The target was cytochrome c from a Campylobacterales bacterium: MKCSTKKITGIMLFLLCTVNTFAASGAELAKKLNLNAGDKASRQWERVFSSSDKLKEIGAAGLSDGEKSALKAYLIDHAADSDKPAAAGK

The starting binder was a 118-residue nanobody: QVKLEESGGGLVQAGGSLRLSCAASGSIDSIEDIGWFRQAPGKEREFVADIDWDDGRAYYADSVKGRFTIYRDNYKNTVYLQMNSLKPEDTAVYYCNAEVENSFPLYWGQGTQVTVSS

Predicted structure:
């Protein structure tokens, strides 16, 4: 007797909760997460994005790599030492 | 937690010098950098300089390069900002801050006033 082996695929039912947005910009992500780019210098933002603990604290740990990159680029481009800093503390 | 206290501000004539101090206490082993920012009346807070806590590498705003020097005393928990060739446009409240390991918010001092008269 021959048994055909079927591959057992573990399917995690993933609730497709798509935010119906066109790709969120770094600015929109910063607003959503209540981040003000002018609160830190560029090097301080760099350390935030190199730290899983800091990313988790601000709610960015679940972002895709593309979203993290866009958010990081925006924050650094408007950091306190940049050419066009966002207003600090507000 | 980390506490910071600035000192060394005051009134000085243009071309003069001041040295600011940022004394750190508390959980200082967690400090990653110390920075200086300043805010003049009616202006946004702006970056001045920062220093990596561990290796002492310093970074400066273009407006202060060559005039200001940030450094750490290896035996004290204090960062200094030596300000030379001061100009009236350097007039501001100067704040130090600390970035700490595994914590997103910066820790801020209360500020010290620097006034440069023409």
């Amino acid at each position: 007797m021959k048994c055909s082996t079927k591959k057992i695929t573990g399917i995690m039912l993933f609730l497709l909760c798509t935010v119906n947005t066109f790709a969120a910009s770094g600015a929109e992500l910063a607003k959503k997460l209540n981040l003000n780019a002018g609160d830190k210098a560029s090097r301080q933002w760099e350390r935030v994005f190199s730290s899983s603990d800091k990313l988790k604290e601000i709610g960015a740990a679940g972002l895709s790599d593309g979203e993290k990159s866009a958010l990081k680029a925006y924050l650094i481009d408007h950091a306190a030492d940049s050419d066009k800093p966002a207003a600090a503390g507000k | 937690q980390v506490k910071l206290e600035e000192s060394g501000g005051g009134l000085v004539q243009a071309g003069g010098s001041l040295r600011l101090s940022c004394a750190a206490s508390g959980s200082i082993d967690s400090i990653e950098d110390i920075g200086w920012f300043r805010q003049a009346p009616g202006k946004e807070r702006e970056f001045v300089a920062d220093i990596d806590w561990d290796d002492g590498r310093a970074y400066y705003a273009d407006s202060v390069k060559g005039r200001f020097t940030i450094y750490r005393d290896n035996y004290k928990n204090t960062v200094y900002l030596q300000m030379n060739s001061l100009k009236p446009e350097d007039t501001a409240v100067y704040y130090c801050n600390a970035e700490v390991e595994n914590s997103f918010p910066l820790y801020w001092g209360q500020g010290t006033q620097v006034t440069v008269s023409s």

The site was largely helical, with target Lys40, Arg43, Arg47 and Lys54 forming a basic surface around Gln44. Acidic side chains from all three binder CDRs faced it, while binder Phe104 lay against a hydrophobic patch of target Leu35, Trp45, Val48 and Ile58. Numbering is sequential along each chain. Every structure and binding effect here was computed rather than measured.

## Mutant 1: position 99

With Glu99→Asp in CDR3, predicted affinity rose sharply, and the substitution was carried forward. Aspartate kept the salt bridges to target Arg47 and Lys54 and the packing against Gln44, giving up only the packing against Arg47. The shorter side chain may have placed its charge more comfortably, but the contacts did not explain so large a gain.

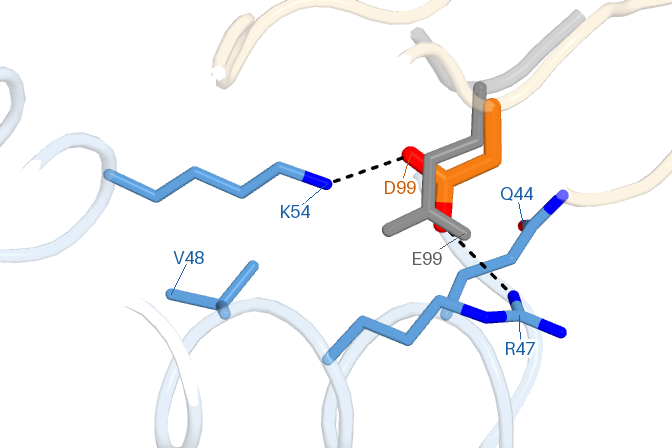
Glu99→Asp, with the old side chain in gray, the new one in orange, and target Gln44, Arg47, Val48 and Lys54 in blue. Dashes in these pictures mark polar contacts in a single prediction; some don't hold up in repeat predictions, and the text doesn't count them.

## Mutant 2: position 106

With Leu106→Asp, the binder was predicted to rank far below the best design so far. Leucine had rested against target Lys40 and Gln44; aspartate made a salt bridge and a hydrogen bond to them instead, and binder Asp33 lost its hold on target Gln44. The new polar contacts probably did not repay the lost packing and the cost of desolvating a carboxylate.

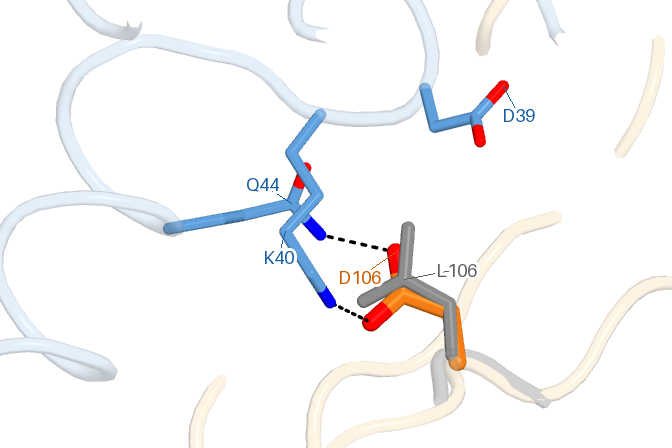
Leu106→Asp beside target Asp39, Lys40 and Gln44.

## Mutant 3: CDR2 and CDR3

For Asp50→Lys/Tyr59→Lys/Asn97→Asp/Val100→Ile, the computed verdict was a large loss. No reliable pose emerged. Binder Asp50 and Tyr59 had both engaged target Arg43, so two lysines there might have been repelled, although no single substitution could be blamed.

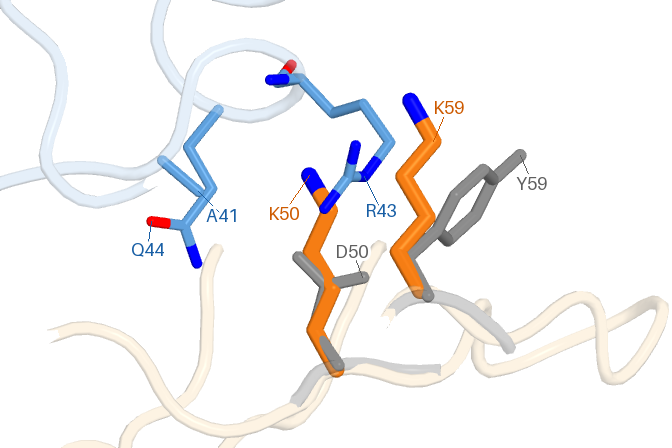
Tyr59→Lys/Asp50→Lys laid onto the earlier design's pose, near target Ala41, Arg43 and Gln44.

## Mutant 4: all three CDRs

Modelling estimated that Glu32→Asp/Asp50→Asn/Asp99→Gly/Asn102→Thr greatly diminished binding. The mutant could not be placed with confidence. It lacked the carboxylates at 50 and 99, which between them had paired with target Arg43, Arg47 and Lys54, and losing both together was a plausible cause.

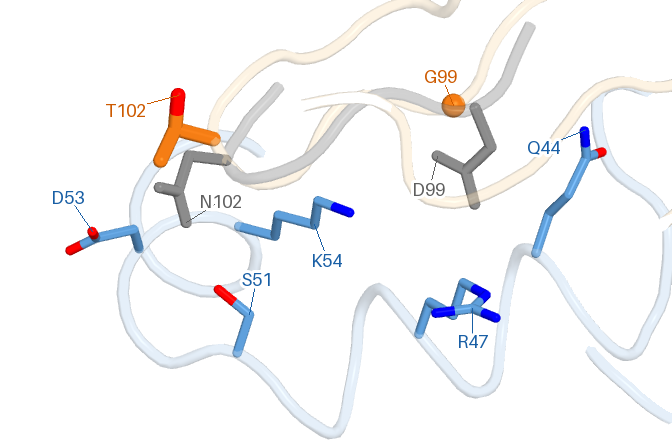
Asn102→Thr/Asp99→Gly with target Gln44, Arg47, Asp53 and Lys54.

## Mutant 5: position 102

Asn102→Gly seemed to leave predicted affinity where it was, and was not adopted at this point. Asparagine had leaned on target Asp53, whereas glycine only grazed Asp53, Lys54 and Glu57. That packing was apparently worth little.

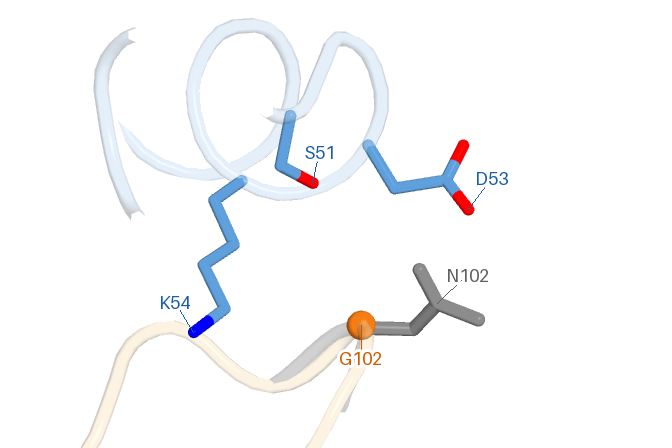
Asn102→Gly near target Ser51, Asp53 and Lys54.

## Mutant 6: position 99

With Asp99→Gln, affinity was expected to stay put, so aspartate remained. The salt bridges to target Arg47 and Lys54 gave way to hydrogen bonds with target Lys40 and the Gln44 backbone, and binder Glu32 and Ser103 gained backbone hydrogen bonds. These may have compensated. Since glutamine is as long as the original glutamate, length alone could not explain the earlier gain.

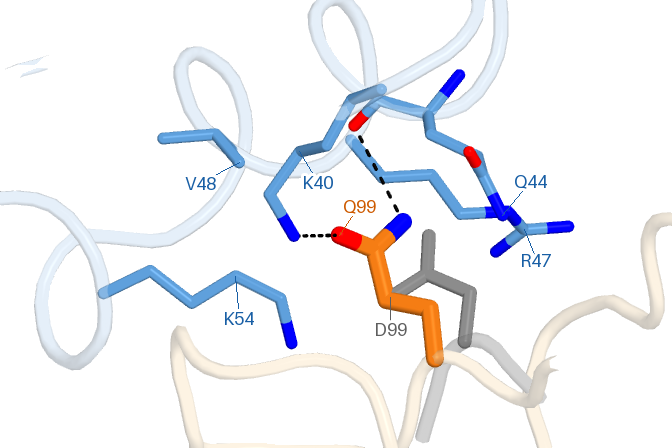
Asp99→Gln among target Lys40, Gln44, Arg47 and Lys54.

## Mutant 7: CDR2 and CDR3

Carrying Tyr59→Ser/Asp99→Gly/Ser103→Asn/Leu106→Met, the binder ranked far below the best design so far in the predictions. There was no trustworthy pose to inspect. Removing both the ring that had lain against target Arg43 and the carboxylate that had bridged target Arg47 and Lys54 may have been too much.

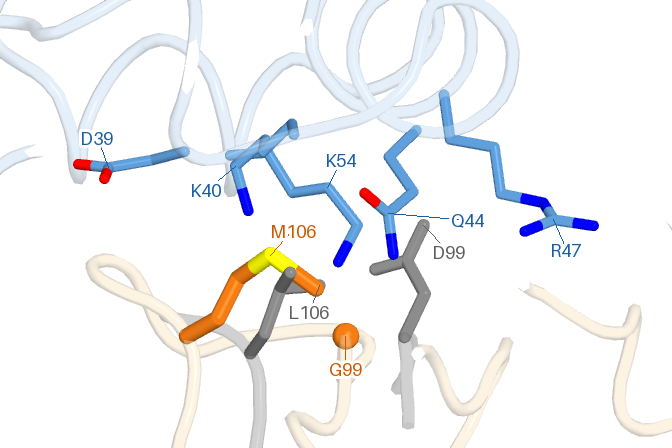
Leu106→Met/Asp99→Gly with target Lys40, Gln44, Arg47 and Lys54.

## Mutant 8: position 97

The computed verdict on Asn97→Thr was neutral, and asparagine stayed. Its hydrogen bond to target Gln44 disappeared, and threonine found no lasting partner. Either that bond mattered little, or a new salt bridge from binder Asp52 to target Arg43 offset it.

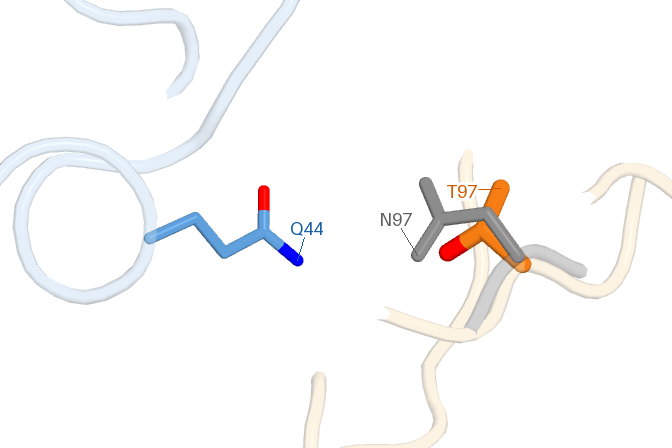
Asn97→Thr beside target Gln44.

## Mutant 9: position 104

Phe104→Ile was estimated to weaken binding severely. Phenylalanine had packed against target Leu35, Lys40, Trp45, Val48, Glu57 and Ile58, with backbone hydrogen bonds to Lys40 and Glu57. Isoleucine yielded no dependable pose, suggesting that a smaller, β-branched side chain could not fill the space occupied by the ring.

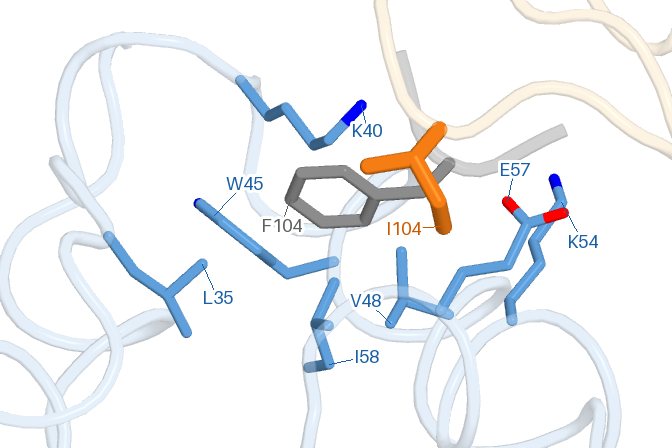
Phe104→Ile against target Leu35, Trp45, Val48 and Ile58.

## Mutant 10: all three CDRs

Asp33→Gly/Asp54→Tyr/Asn102→Gly/Ser103→Arg appeared to leave predicted affinity higher, and all four substitutions were carried forward. Binder Arg103 formed a salt bridge with target Glu57, which serine had only brushed. Gly33 gave up aspartate's bonds to target Gln44 and Arg47, but binder Phe37 now packed on the former and Asp50 paired with the latter. Binder Tyr54 made no stable contact and Gly102 only glancing ones. This mutant alone could not apportion the credit.

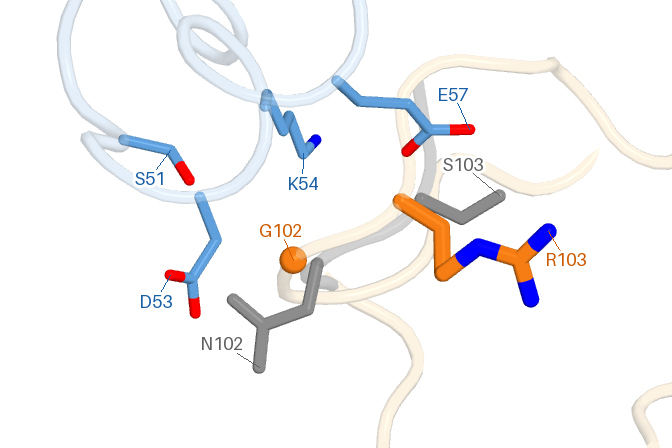
Asn102→Gly/Ser103→Arg near target Ser51, Asp53, Lys54 and Glu57.

## Mutant 11: CDR2 and CDR3

With Asp50→Asn/Asn97→Gly/Asp99→Met/Arg103→Ser, affinity was expected to fall. The substituted positions lost their salt bridges to target Arg47, Lys54 and Glu57. Asn50 and Met99 contacted target Gln44 instead, while Gly97 no longer reached it. The pose shifted, bringing framework Phe37 and Arg45 against the target's C-terminal residues, perhaps because those charge pairs had held the binder in register.

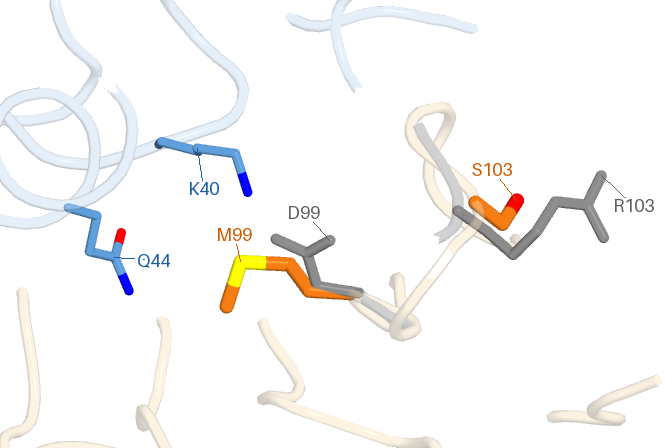
Asp99→Met/Arg103→Ser, with the old binder laid onto the new pose, near target Lys40 and Gln44.

## Mutant 12: CDR2 and CDR3

With Asp52→Gln/Asn97→Thr/Phe104→Ile/Pro105→Ser, the binder was predicted to fall far below the best design so far. No convincing complex formed in the modelling. Isoleucine at 104 had done the same alone and was the likeliest culprit, though removing the acid that paired with target Arg43 and Arg47 may have contributed.

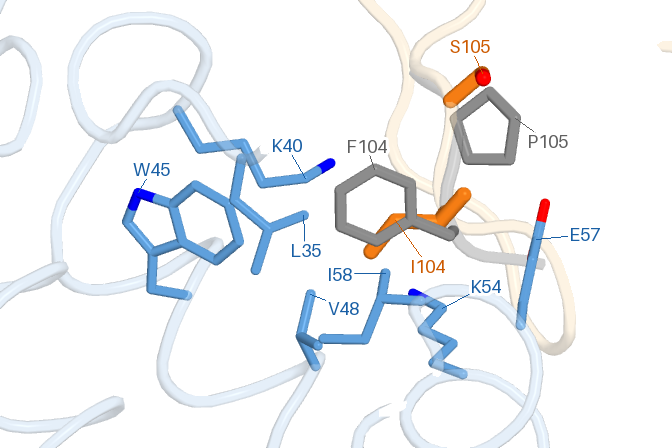
Phe104→Ile/Pro105→Ser with target Leu35, Lys40, Trp45 and Glu57.

## Mutant 13: position 104

For Phe104→Leu, the modelled verdict was a heavy loss. Leucine preserved both backbone hydrogen bonds and still packed against target Val48, Glu57 and Ile58, but no longer against Leu35, Lys40 or Trp45. Binder Arg103 also lost its salt bridge. Hydrophobicity alone seemed insufficient without the breadth of the ring.

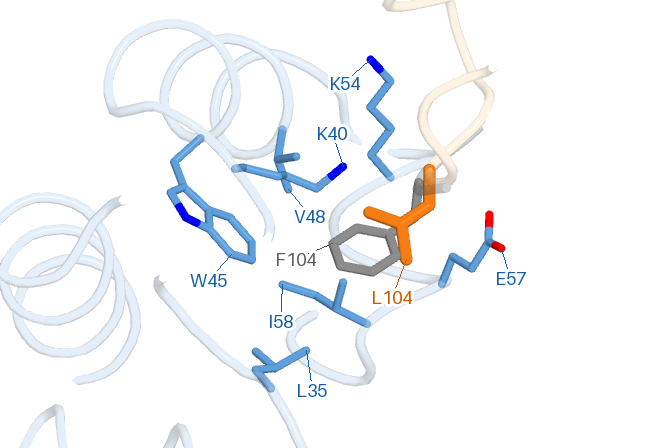
Phe104→Leu against target Leu35, Trp45, Val48 and Ile58.

## Mutant 14: position 33

The reversion Gly33→Asp was estimated to reduce binding greatly. Aspartate regained its hydrogen bond to target Gln44 and its salt bridge to Arg47, which glycine had scarcely touched. However, binder Phe37 lost its packing on target Lys40 and Gln44, and binder Asp50 lost its bridge to target Arg47. Glycine therefore mattered in this background, probably by leaving room for its neighbours.

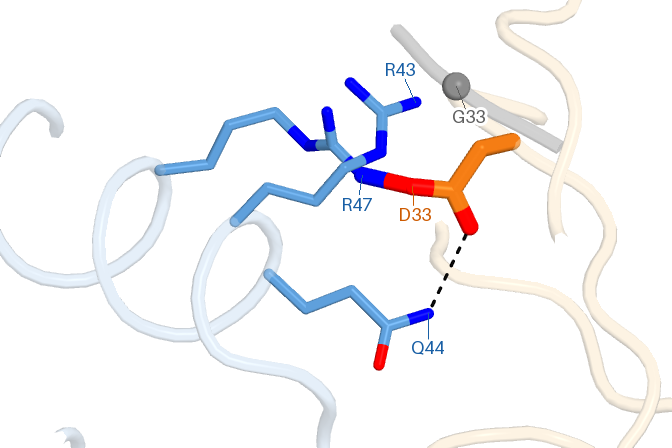
Gly33→Asp beside target Arg43, Gln44 and Arg47.

## Mutant 15: CDR2 and CDR3

Tyr59→Leu/Phe104→Val/Pro105→Phe/Leu106→Gln seemed to leave predicted affinity lower. Val104 did not reach target Leu35, Trp45 or Val48, and Leu59 packed against target Arg43 without tyrosine's hydrogen bond. Gln106 exchanged packing for a hydrogen bond to target Gln44, while Phe105 hardly met the target. The contacts did not clearly explain why this loss was milder than those from single substitutions at 104.

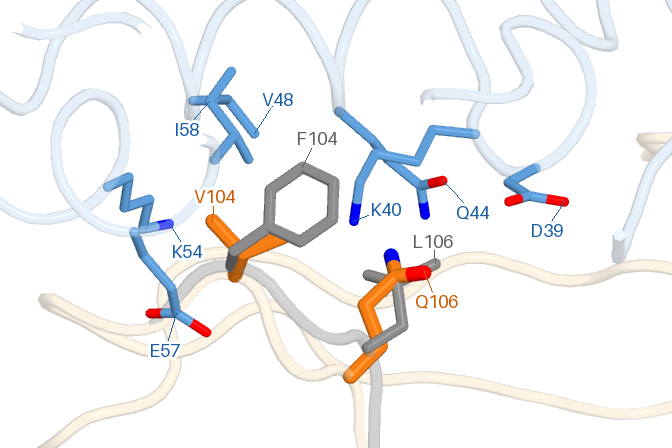
Phe104→Val/Leu106→Gln with target Lys40, Gln44, Val48, Glu57 and Ile58.

## Mutant 16: all three CDRs

With Ile28→Thr/Asp55→Gly/Arg57→Gly/Glu101→Gln, affinity was expected to hold steady, and the mutant was not kept. Binder positions 28, 55 and 57 had no persistent target contact before or after, and 101 merely skimmed target Lys54, which probably explained the tolerance.

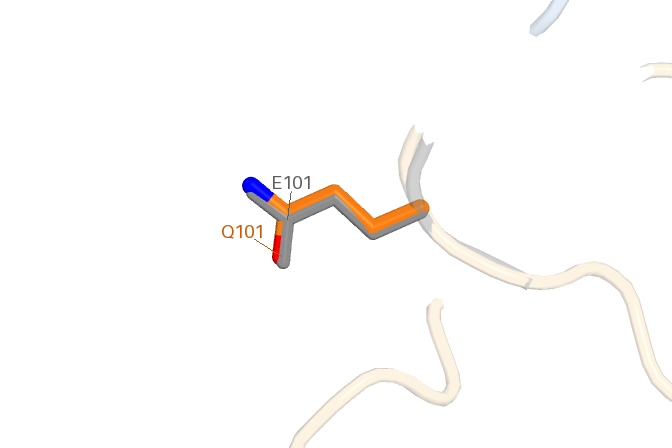
Glu101→Gln, with no target residue close enough to be drawn.

## What this target wants

The best design overall was mutant 10, predicted to bind far better than the start and differing from it by Asp33→Gly/Asp54→Tyr/Glu99→Asp/Asn102→Gly/Ser103→Arg.

Its sequence was: QVKLEESGGGLVQAGGSLRLSCAASGSIDSIEGIGWFRQAPGKEREFVADIDWYDGRAYYADSVKGRFTIYRDNYKNTVYLQMNSLKPEDTAVYYCNADVEGRFPLYWGQGTQVTVSS

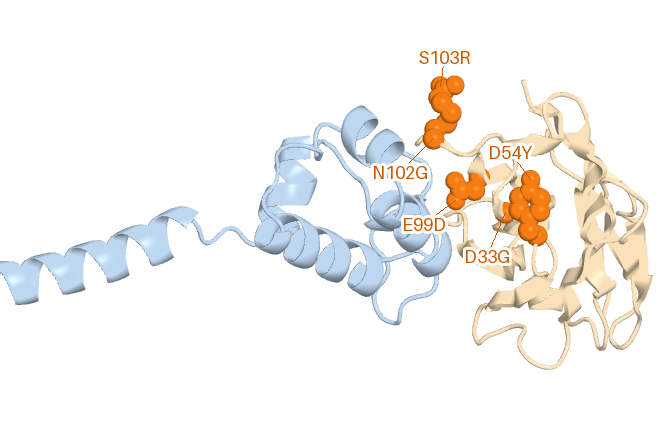
The whole final complex, with the target in pale blue, the binder in pale orange and the side chains that differ from the start as orange spheres.

The predictions favored an aromatic anchor beside a set of charge pairs. Binder Phe104 covered the target's hydrophobic patch, and every mutant with a smaller aliphatic residue there fared worse. Binder Glu32, Asp50, Asp52 and Asp99 met the basic surface of target Arg43, Arg47 and Lys54, while binder Arg103 paired with target Glu57, although its contribution was never isolated. Position 99 preferred aspartate to glutamate but also accepted glutamine. Glycine was favored over aspartate at 33, as was leucine at 106. Framework Phe37 and Phe47 and CDR2 Tyr59 supplied further packing, whereas binder positions 97 and 102 tolerated the single changes tried.

The predictions argued against shrinking the anchor, removing several salt bridges at once or, less certainly, placing lysines opposite target Arg43. They also argued against adding acid wherever the target was basic: aspartates at 33 and 106 each made a salt bridge, yet disturbed neighbouring contacts and sharply lowered predicted affinity.